# Designing a minibinder against a YlbF family regulator

The target is a YlbF family regulator from a Mollicutes bacterium.

Target sequence: MLDVLIKTDDTIDLIDQSDIIKSLKKLKKEIDKNDEVQMLISNFNKHKKKYENDLIITKQLSLAKEELYNHPLIYEYRKLFNELNLSILLFNTKILKLLNNKSNVCNNGV

Starting binder sequence: LREQWKKLKKEIEKIFEKNKHSKNPQKIVKEILEVVEKENKKFSDFLFDFKKFKKKISSPEQAAALIIAIALNFLLFSLALL

In silico complex, binder last:
């Protein structure tokens, strides 16, 4: 169990050193300081909150989402995050395979 | 990413200390999933597959692999801006 924390620390260090995480951090800093992007985020969250209460998709929510997602900084962040998310899904698939294989091996072994 | 892991690591260490004598891997994974779900409710929909795999855990090694996967998925999901 302590080895789990050590292996996770090592994995996070490797991920933090990757170019994709460095690029995401740089984009996050630019997004955080860009007033236009922050206004688009605020407007989208405002309409999203109304949708969560009313469960009705509005034109305003769709337009706010489109404006936000079409912003160059948001587009690039989402593109890189989607690439990272694919790597996570592949890693999850490997973990699932190991869990099934270990179970099968234990069932057949002594 | 490091700062979020530091917080989650403290919670996982508390869970390990609480359960160090029982060695019940399913209980440990359950408690970790509860902490992660509490910290991010949107992540709970993503956790559905992990809750399913919790039932298949029969060994500490399988629990360890699942805990690593849960932690990495939670931390990387926290990078989701929107």
């Amino acid at each position: 169990m302590l080895d789990v924390l050590i292996k996770t620390d090592d994995t996070i260090d490797l991920i933090d050193q990757s170019d994709i995480i460095k690029s995401l951090k740089k984009l996050k800093k630019e997004i955080d300081k860009n007033d236009e992007v922050q206004m688009l985020i605020s407007n989208f969250n405002k309409h999203k909150k109304k949708y969560e209460n009313d469960l009705i998709i509005t034109k305003q929510l769709s337009l706010a989402k489109e404006e936000l997602y079409n912003h160059p900084l948001i587009y690039e962040y989402r593109k890189l995050f989607n690439e990272l998310n694919l790597s996570i899904l592949l890693f999850n698939t490997k973990i699932l395979k190991l869990l099934n294989n270990k179970s099968n091996v234990c069932n057949n072994g002594v | 990413l490091r700062e979020q892991w530091k917080k989650l690591k403290k919670e996982i260490e508390k869970i390990f200390e609480k359960n160090k004598h029982s060695k019940n891997p399913q209980k440990i994974v359950k408690e970790i999933l509860e902490v992660v779900e509490k910290e991010n409710k949107k992540f709970s929909d993503f956790l559905f597959d992990f809750k399913k795999f919790k039932k298949k855990i029969s060994s500490p090694e399988q629990a360890a692999a699942l805990i690593i996967a849960i932690a990495l998925n939670f931390l990387l999901f926290s990078l989701a801006l929107l």

All structures and binding effects described here are computed predictions, not experimental measurements.

## 1. K9A+L72G

Binder K9 packs against target L5 and forms a salt bridge with D9, while binder L72 contacts target T11 and F91. With K9A+L72G, predicted binding comes out weaker than for the starting design, which remains the parent. The model cannot place this variant reliably. Lost charge pairing, lost hydrophobic surface and a helix-destabilizing glycine could each contribute.

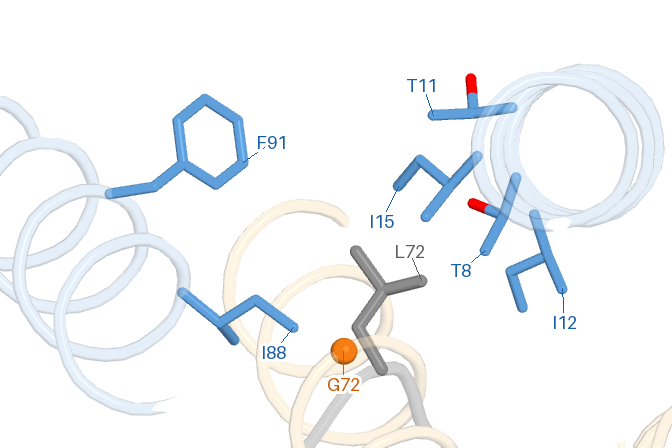
L72G near target T11, I12 and F91, with the old side chain gray, the new one orange and target residues blue. In every panel, a dashed line is a polar contact in that particular model; some don't hold up in repeat predictions, and the text doesn't count them.

## 2. L1M+L75A

Binder L1 and L75, at the N-terminus and in helix 4, both rest on target I12. Predicted binding after L1M+L75A is better than the parent's, and both mutations carry forward. The binder's M1 reaches target I12 and I15, A75 only grazes I12, and K56 gains a hydrogen bond to target N100. Shrinking one side chain may make room for the other, though neither is tested alone.

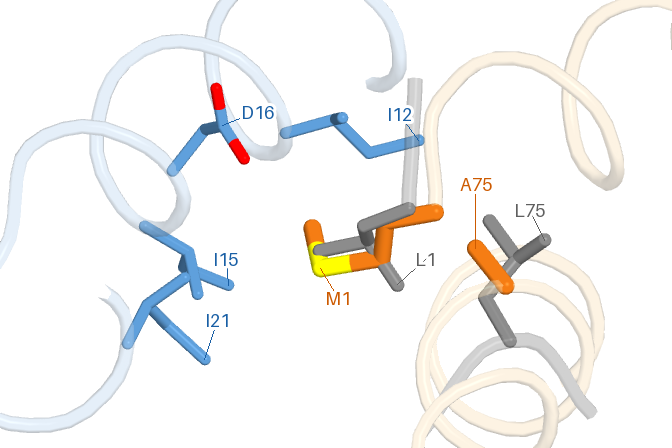
L1M+L75A beside target I12 and I15.

## 3. L82F

The binder's last residue, L82, contacts target F44. In the L82F variant, modelled recognition of the target about equals the parent's, so leucine stays. The ring touches target F44, L68, Y69 and I74. Extra contacts may count for little at a potentially mobile chain end.

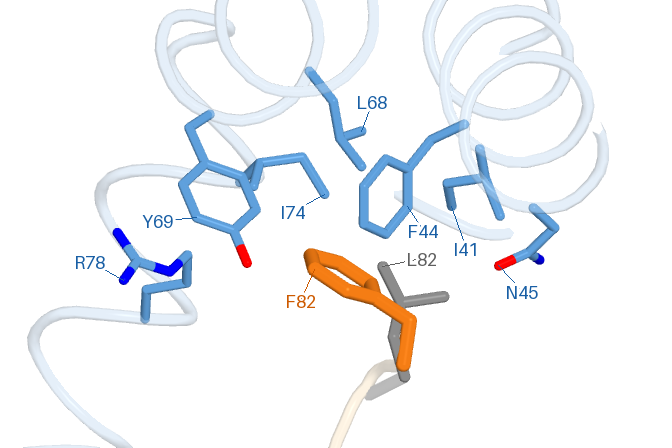
L82F with target F44, L68, Y69 and I74.

## 4. I28F

I28, in binder helix 2, just brushes target M1. Under I28F, the interaction is predicted to be essentially unaffected, and the parent stands. Phenylalanine packs more fully on target M1, while binder F46 loses contact with target L89. The two changes may offset each other.

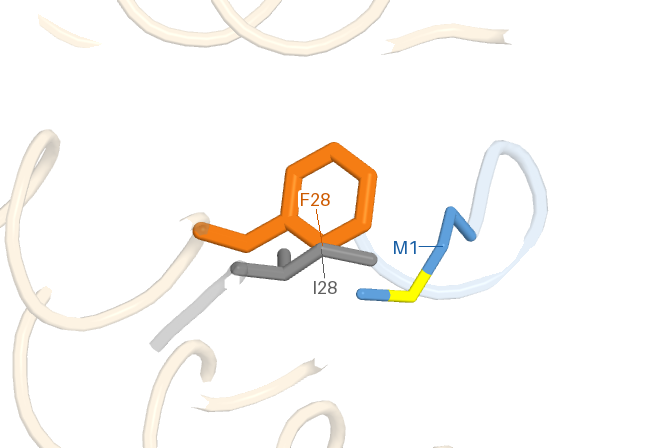
I28F next to target M1.

## 5. F16M+S59T

F16, in binder helix 1, lies against target M1 and L5; the loop residue S59 has no lasting target contact. With F16M+S59T, computed binding comes out about equal to the parent's, and neither mutation is kept. Methionine retains both partners and T59 stays off the target, which may explain the tolerance.

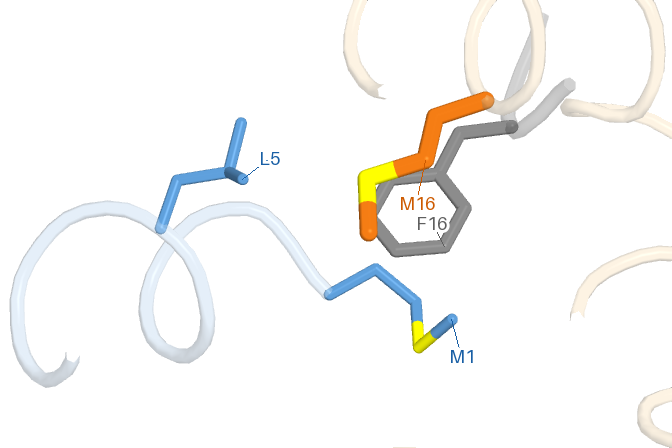
F16M beside target M1 and L5.

## 6. F16L+A75L

Binder F16 covers target M1 and L5, and A75 lightly touches target I12. Predicted binding after F16L+A75L is worse than the parent's, so the pair is dropped. L16 adds target L2 and L75 meets target I15, but binder M1 loses both I12 and I15, and W5 loses target T8. The restored leucine may crowd out the N-terminal methionine, although F16L could also be responsible.

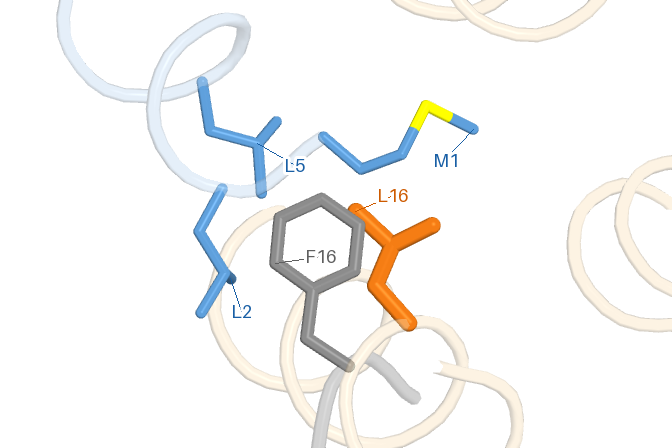
F16L with target M1, L2 and L5.

## 7. S59L+I67Y

Binder S59 makes no persistent contact, whereas I67, in helix 4, sits against target V4. In the S59L+I67Y variant, predicted recognition is far poorer than in the parent, which is retained. No reliable bound arrangement emerges. Tyrosine may be too bulky beside V4, but its effect cannot be separated from that of the loop mutation.

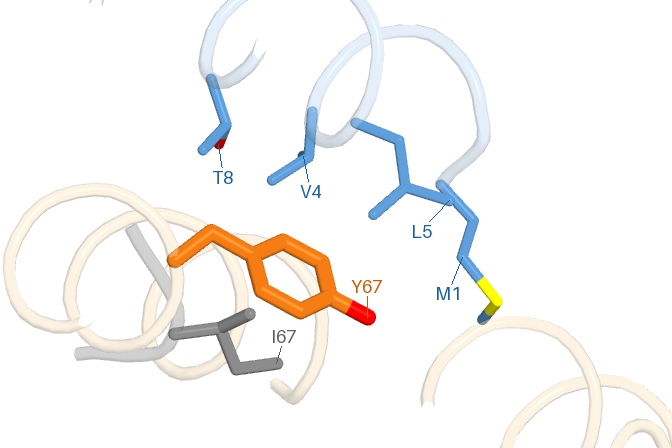
I67Y near target M1, V4, L5 and T8.

## 8. M1I+S59N

Binder M1 spans target I12 and I15, while S59 lacks a stable partner. Under M1I+S59N, the interaction is predicted to be disfavored, and the parent is unchanged. I1 contacts target D16 instead of the two isoleucines, and N59 finds no partner. Despite contacts gained elsewhere, the branched side chain may suit this hydrophobic patch less well than flexible methionine; S59N could also contribute.

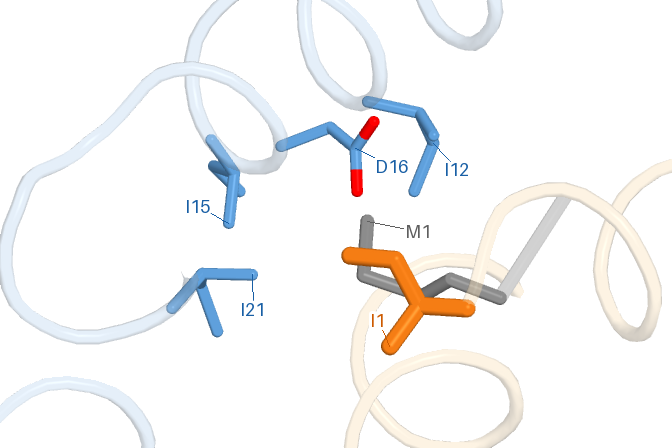
M1I with target I12, I15 and D16.

## 9. R2K+A69M

R2, in binder helix 1, forms salt bridges with target D13 and D16. A69, in helix 4, scarcely reaches target F91 and N92. With R2K+A69M, predicted binding comes out stronger than for the parent, and this variant replaces it. K2 keeps the D13 salt bridge and lies against D16, while M69 contacts target F91, N92, I95 and L96. Filling that largely hydrophobic space is a plausible cause, though the mutations are only tested together.

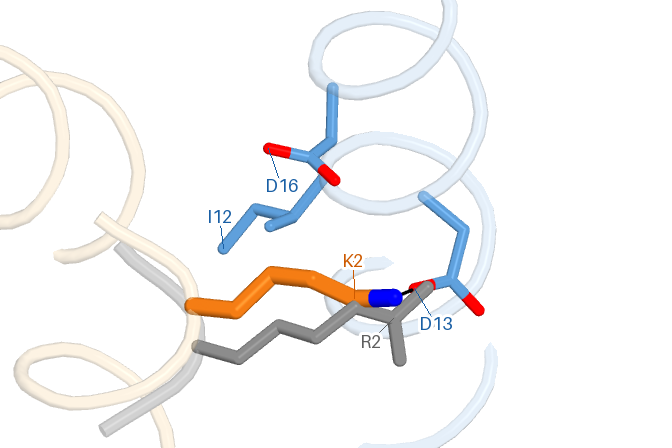
R2K beside target D13 and D16.

## 10. K2L+I67M

Binder K2 pairs with target D13 and touches D16; I67 rests on target V4. Computed binding after K2L+I67M is much worse than the parent's, so both are discarded. L2 contacts target I12, and the salt bridge is gone. M67 reaches target V4 and L5, but binder L66 and M69 lose target L99 and F91, respectively. Removing the positive charge beside two aspartates probably hurts, and helix 4 may also be disturbed.

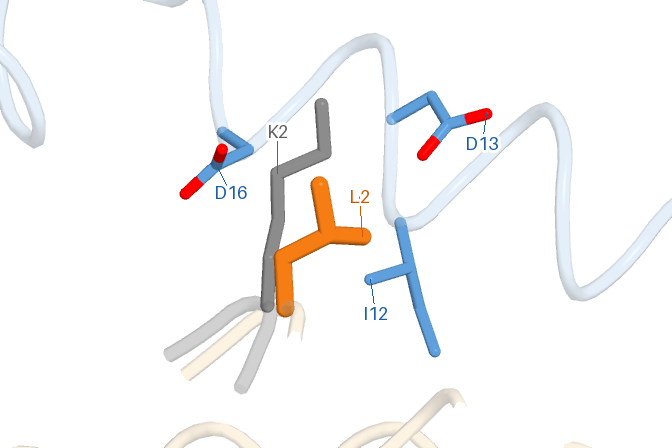
K2L with target I12, D13 and D16.

## 11. F16M

Binder F16, which contacts target M1 and L5, now changes alone. In the F16M variant, predicted recognition is roughly equal to the parent's, and phenylalanine stays. Methionine keeps both contacts, suggesting that this site does not require an aromatic ring.

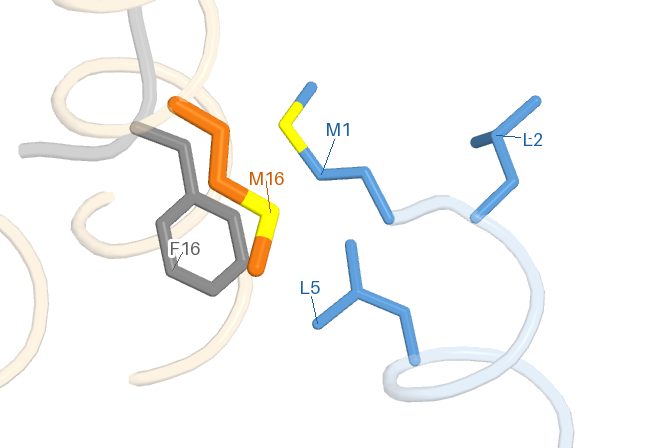
F16M near target M1, L2 and L5.

## 12. K42R+L79K

K42, in binder helix 3, lies near the like-charged target K48. Binder L79 packs on target F81 and makes a backbone hydrogen bond to Y77. Under K42R+L79K, the interaction is predicted to be strongly disfavored, and the parent stands. The model finds no dependable binding position. Arginine preserves the existing charge, so replacing a hydrophobic contact with lysine is the likelier cause, although it is not isolated.

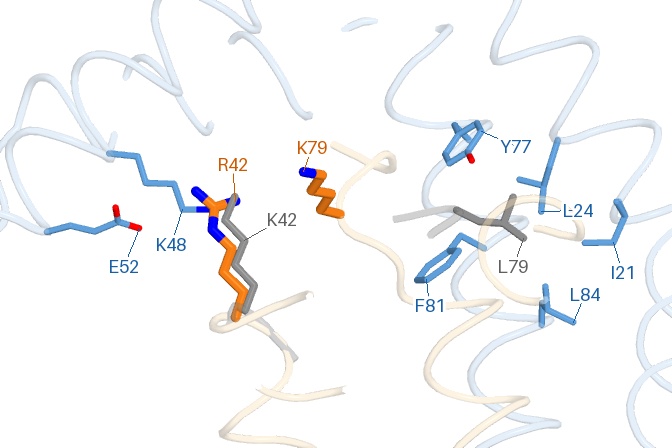
K42R+L79K overlaid on the parent's pose, with target K48, Y77 and F81.

## 13. I68Y

I68, in binder helix 4, makes only glancing contact with target V4, T8 and F91. With I68Y, modelled binding comes out stronger than for the parent, and the mutation is kept. Tyrosine packs against target K7, T8, T11 and F91 and hydrogen-bonds to T11. A large ring with a polar tip appears to suit this mixed surface, even though binder M1 loses target I12.

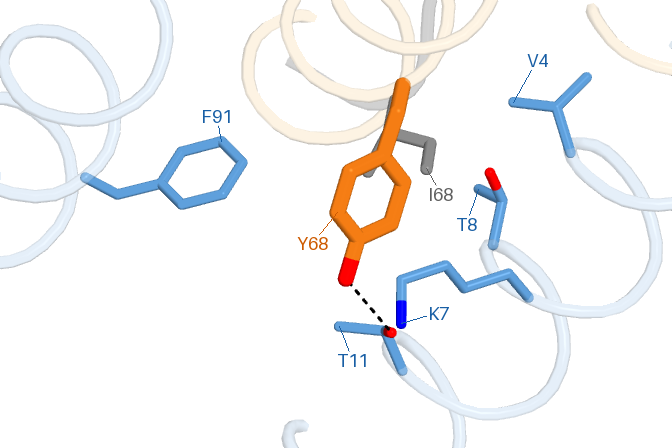
I68Y with target K7, T8, T11 and F91.

## 14. L66I+A80M

Binder L66 contacts target L99, and A80, in the C-terminal tail, contacts target F81. Predicted binding after L66I+A80M is on par with the parent's, so neither is adopted. Each replacement keeps the same partner, and the longer methionine apparently finds nothing more to grip.

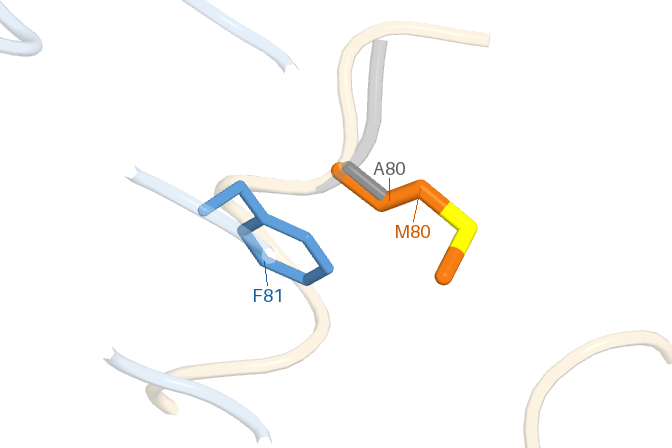
A80M beside target F81.

## 15. L72I+L76V

In binder helix 4, L72 touches target T11, I12 and F91, and L76 touches target L84 and I88. In the L72I+L76V variant, predicted recognition improves over the parent, and both mutations carry forward. The partners are unchanged, so the contacts do not explain the gain. The β-branched side chains may simply fit more snugly.

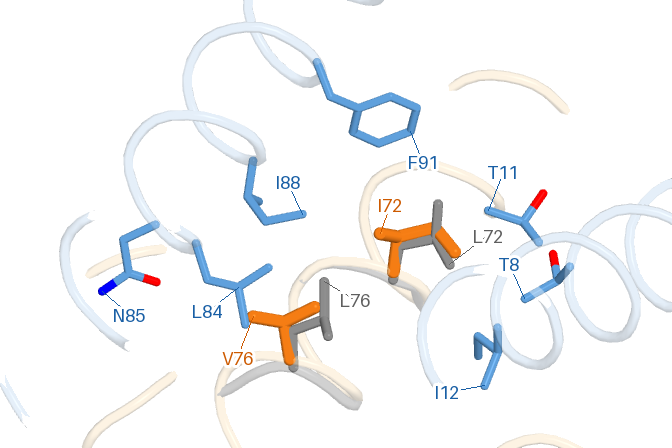
L72I+L76V with target T11, I12, L84, I88 and F91.

## 16. S58K+P60L

The binder's loop residue S58 has no consistent target contact, and P60, at the start of helix 4, skims target M1. Under S58K+P60L, the interaction is predicted to be about the same, and the parent is kept. K58 stays off the target. L60 packs on target M1 as binder I28 loses it, perhaps just exchanging one contact for another.

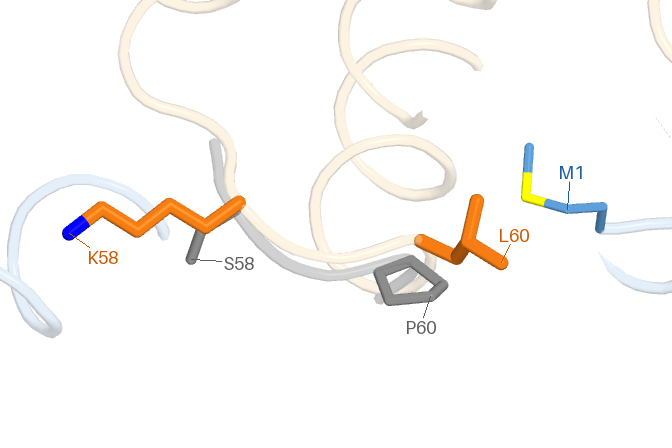
S58K+P60L near target M1.

## The final design

The best design is variant 15, carrying L1M+R2K+I68Y+A69M+L72I+L75A+L76V. Its predicted binding is far better than that of the starting design, and its interface is modelled with confidence.

Final binder sequence: MKEQWKKLKKEIEKIFEKNKHSKNPQKIVKEILEVVEKENKKFSDFLFDFKKFKKKISSPEQAAALIYMIAINFAVFSLALL

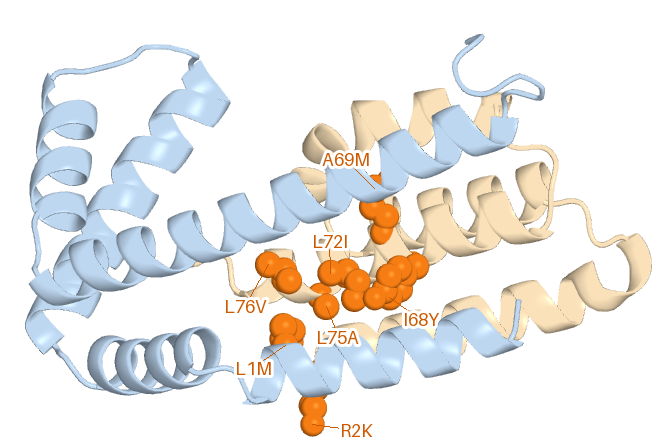
The final complex, with the target pale blue, the binder pale orange and side chains that differ from the start shown as orange spheres.

## What the target wants

The predictions favor a mostly hydrophobic helix 4 laid across the target's N-terminal helix and its F81–L99 stretch. Tyrosine at binder position 68, hydrogen-bonded to target T11, is the only improvement traced to a single mutation. The best combination also has methionine at 69 against target F91, I95 and L96, compact branched residues at 72 and 76, alanine at 75 and leucine at 79 against target F81. Binder N73 adds a hydrogen bond to target N92.

At the binder's N-terminus and along helix 1, the predictions favor methionine at 1 near target I15, and positive charges at 2 and 9 facing target D13, D16 and D9. Binder W5 and a hydrophobic residue at 16, phenylalanine or methionine, cover target L5.

Changes to avoid, all inferred from paired mutations, are removing those positive charges, replacing isoleucine at binder position 67 with tyrosine or methionine, and introducing isoleucine at 1, glycine at 72, leucine at 75 or lysine at 79. The larger side chains tried at 28, 60, 80 and 82 bring no predicted benefit.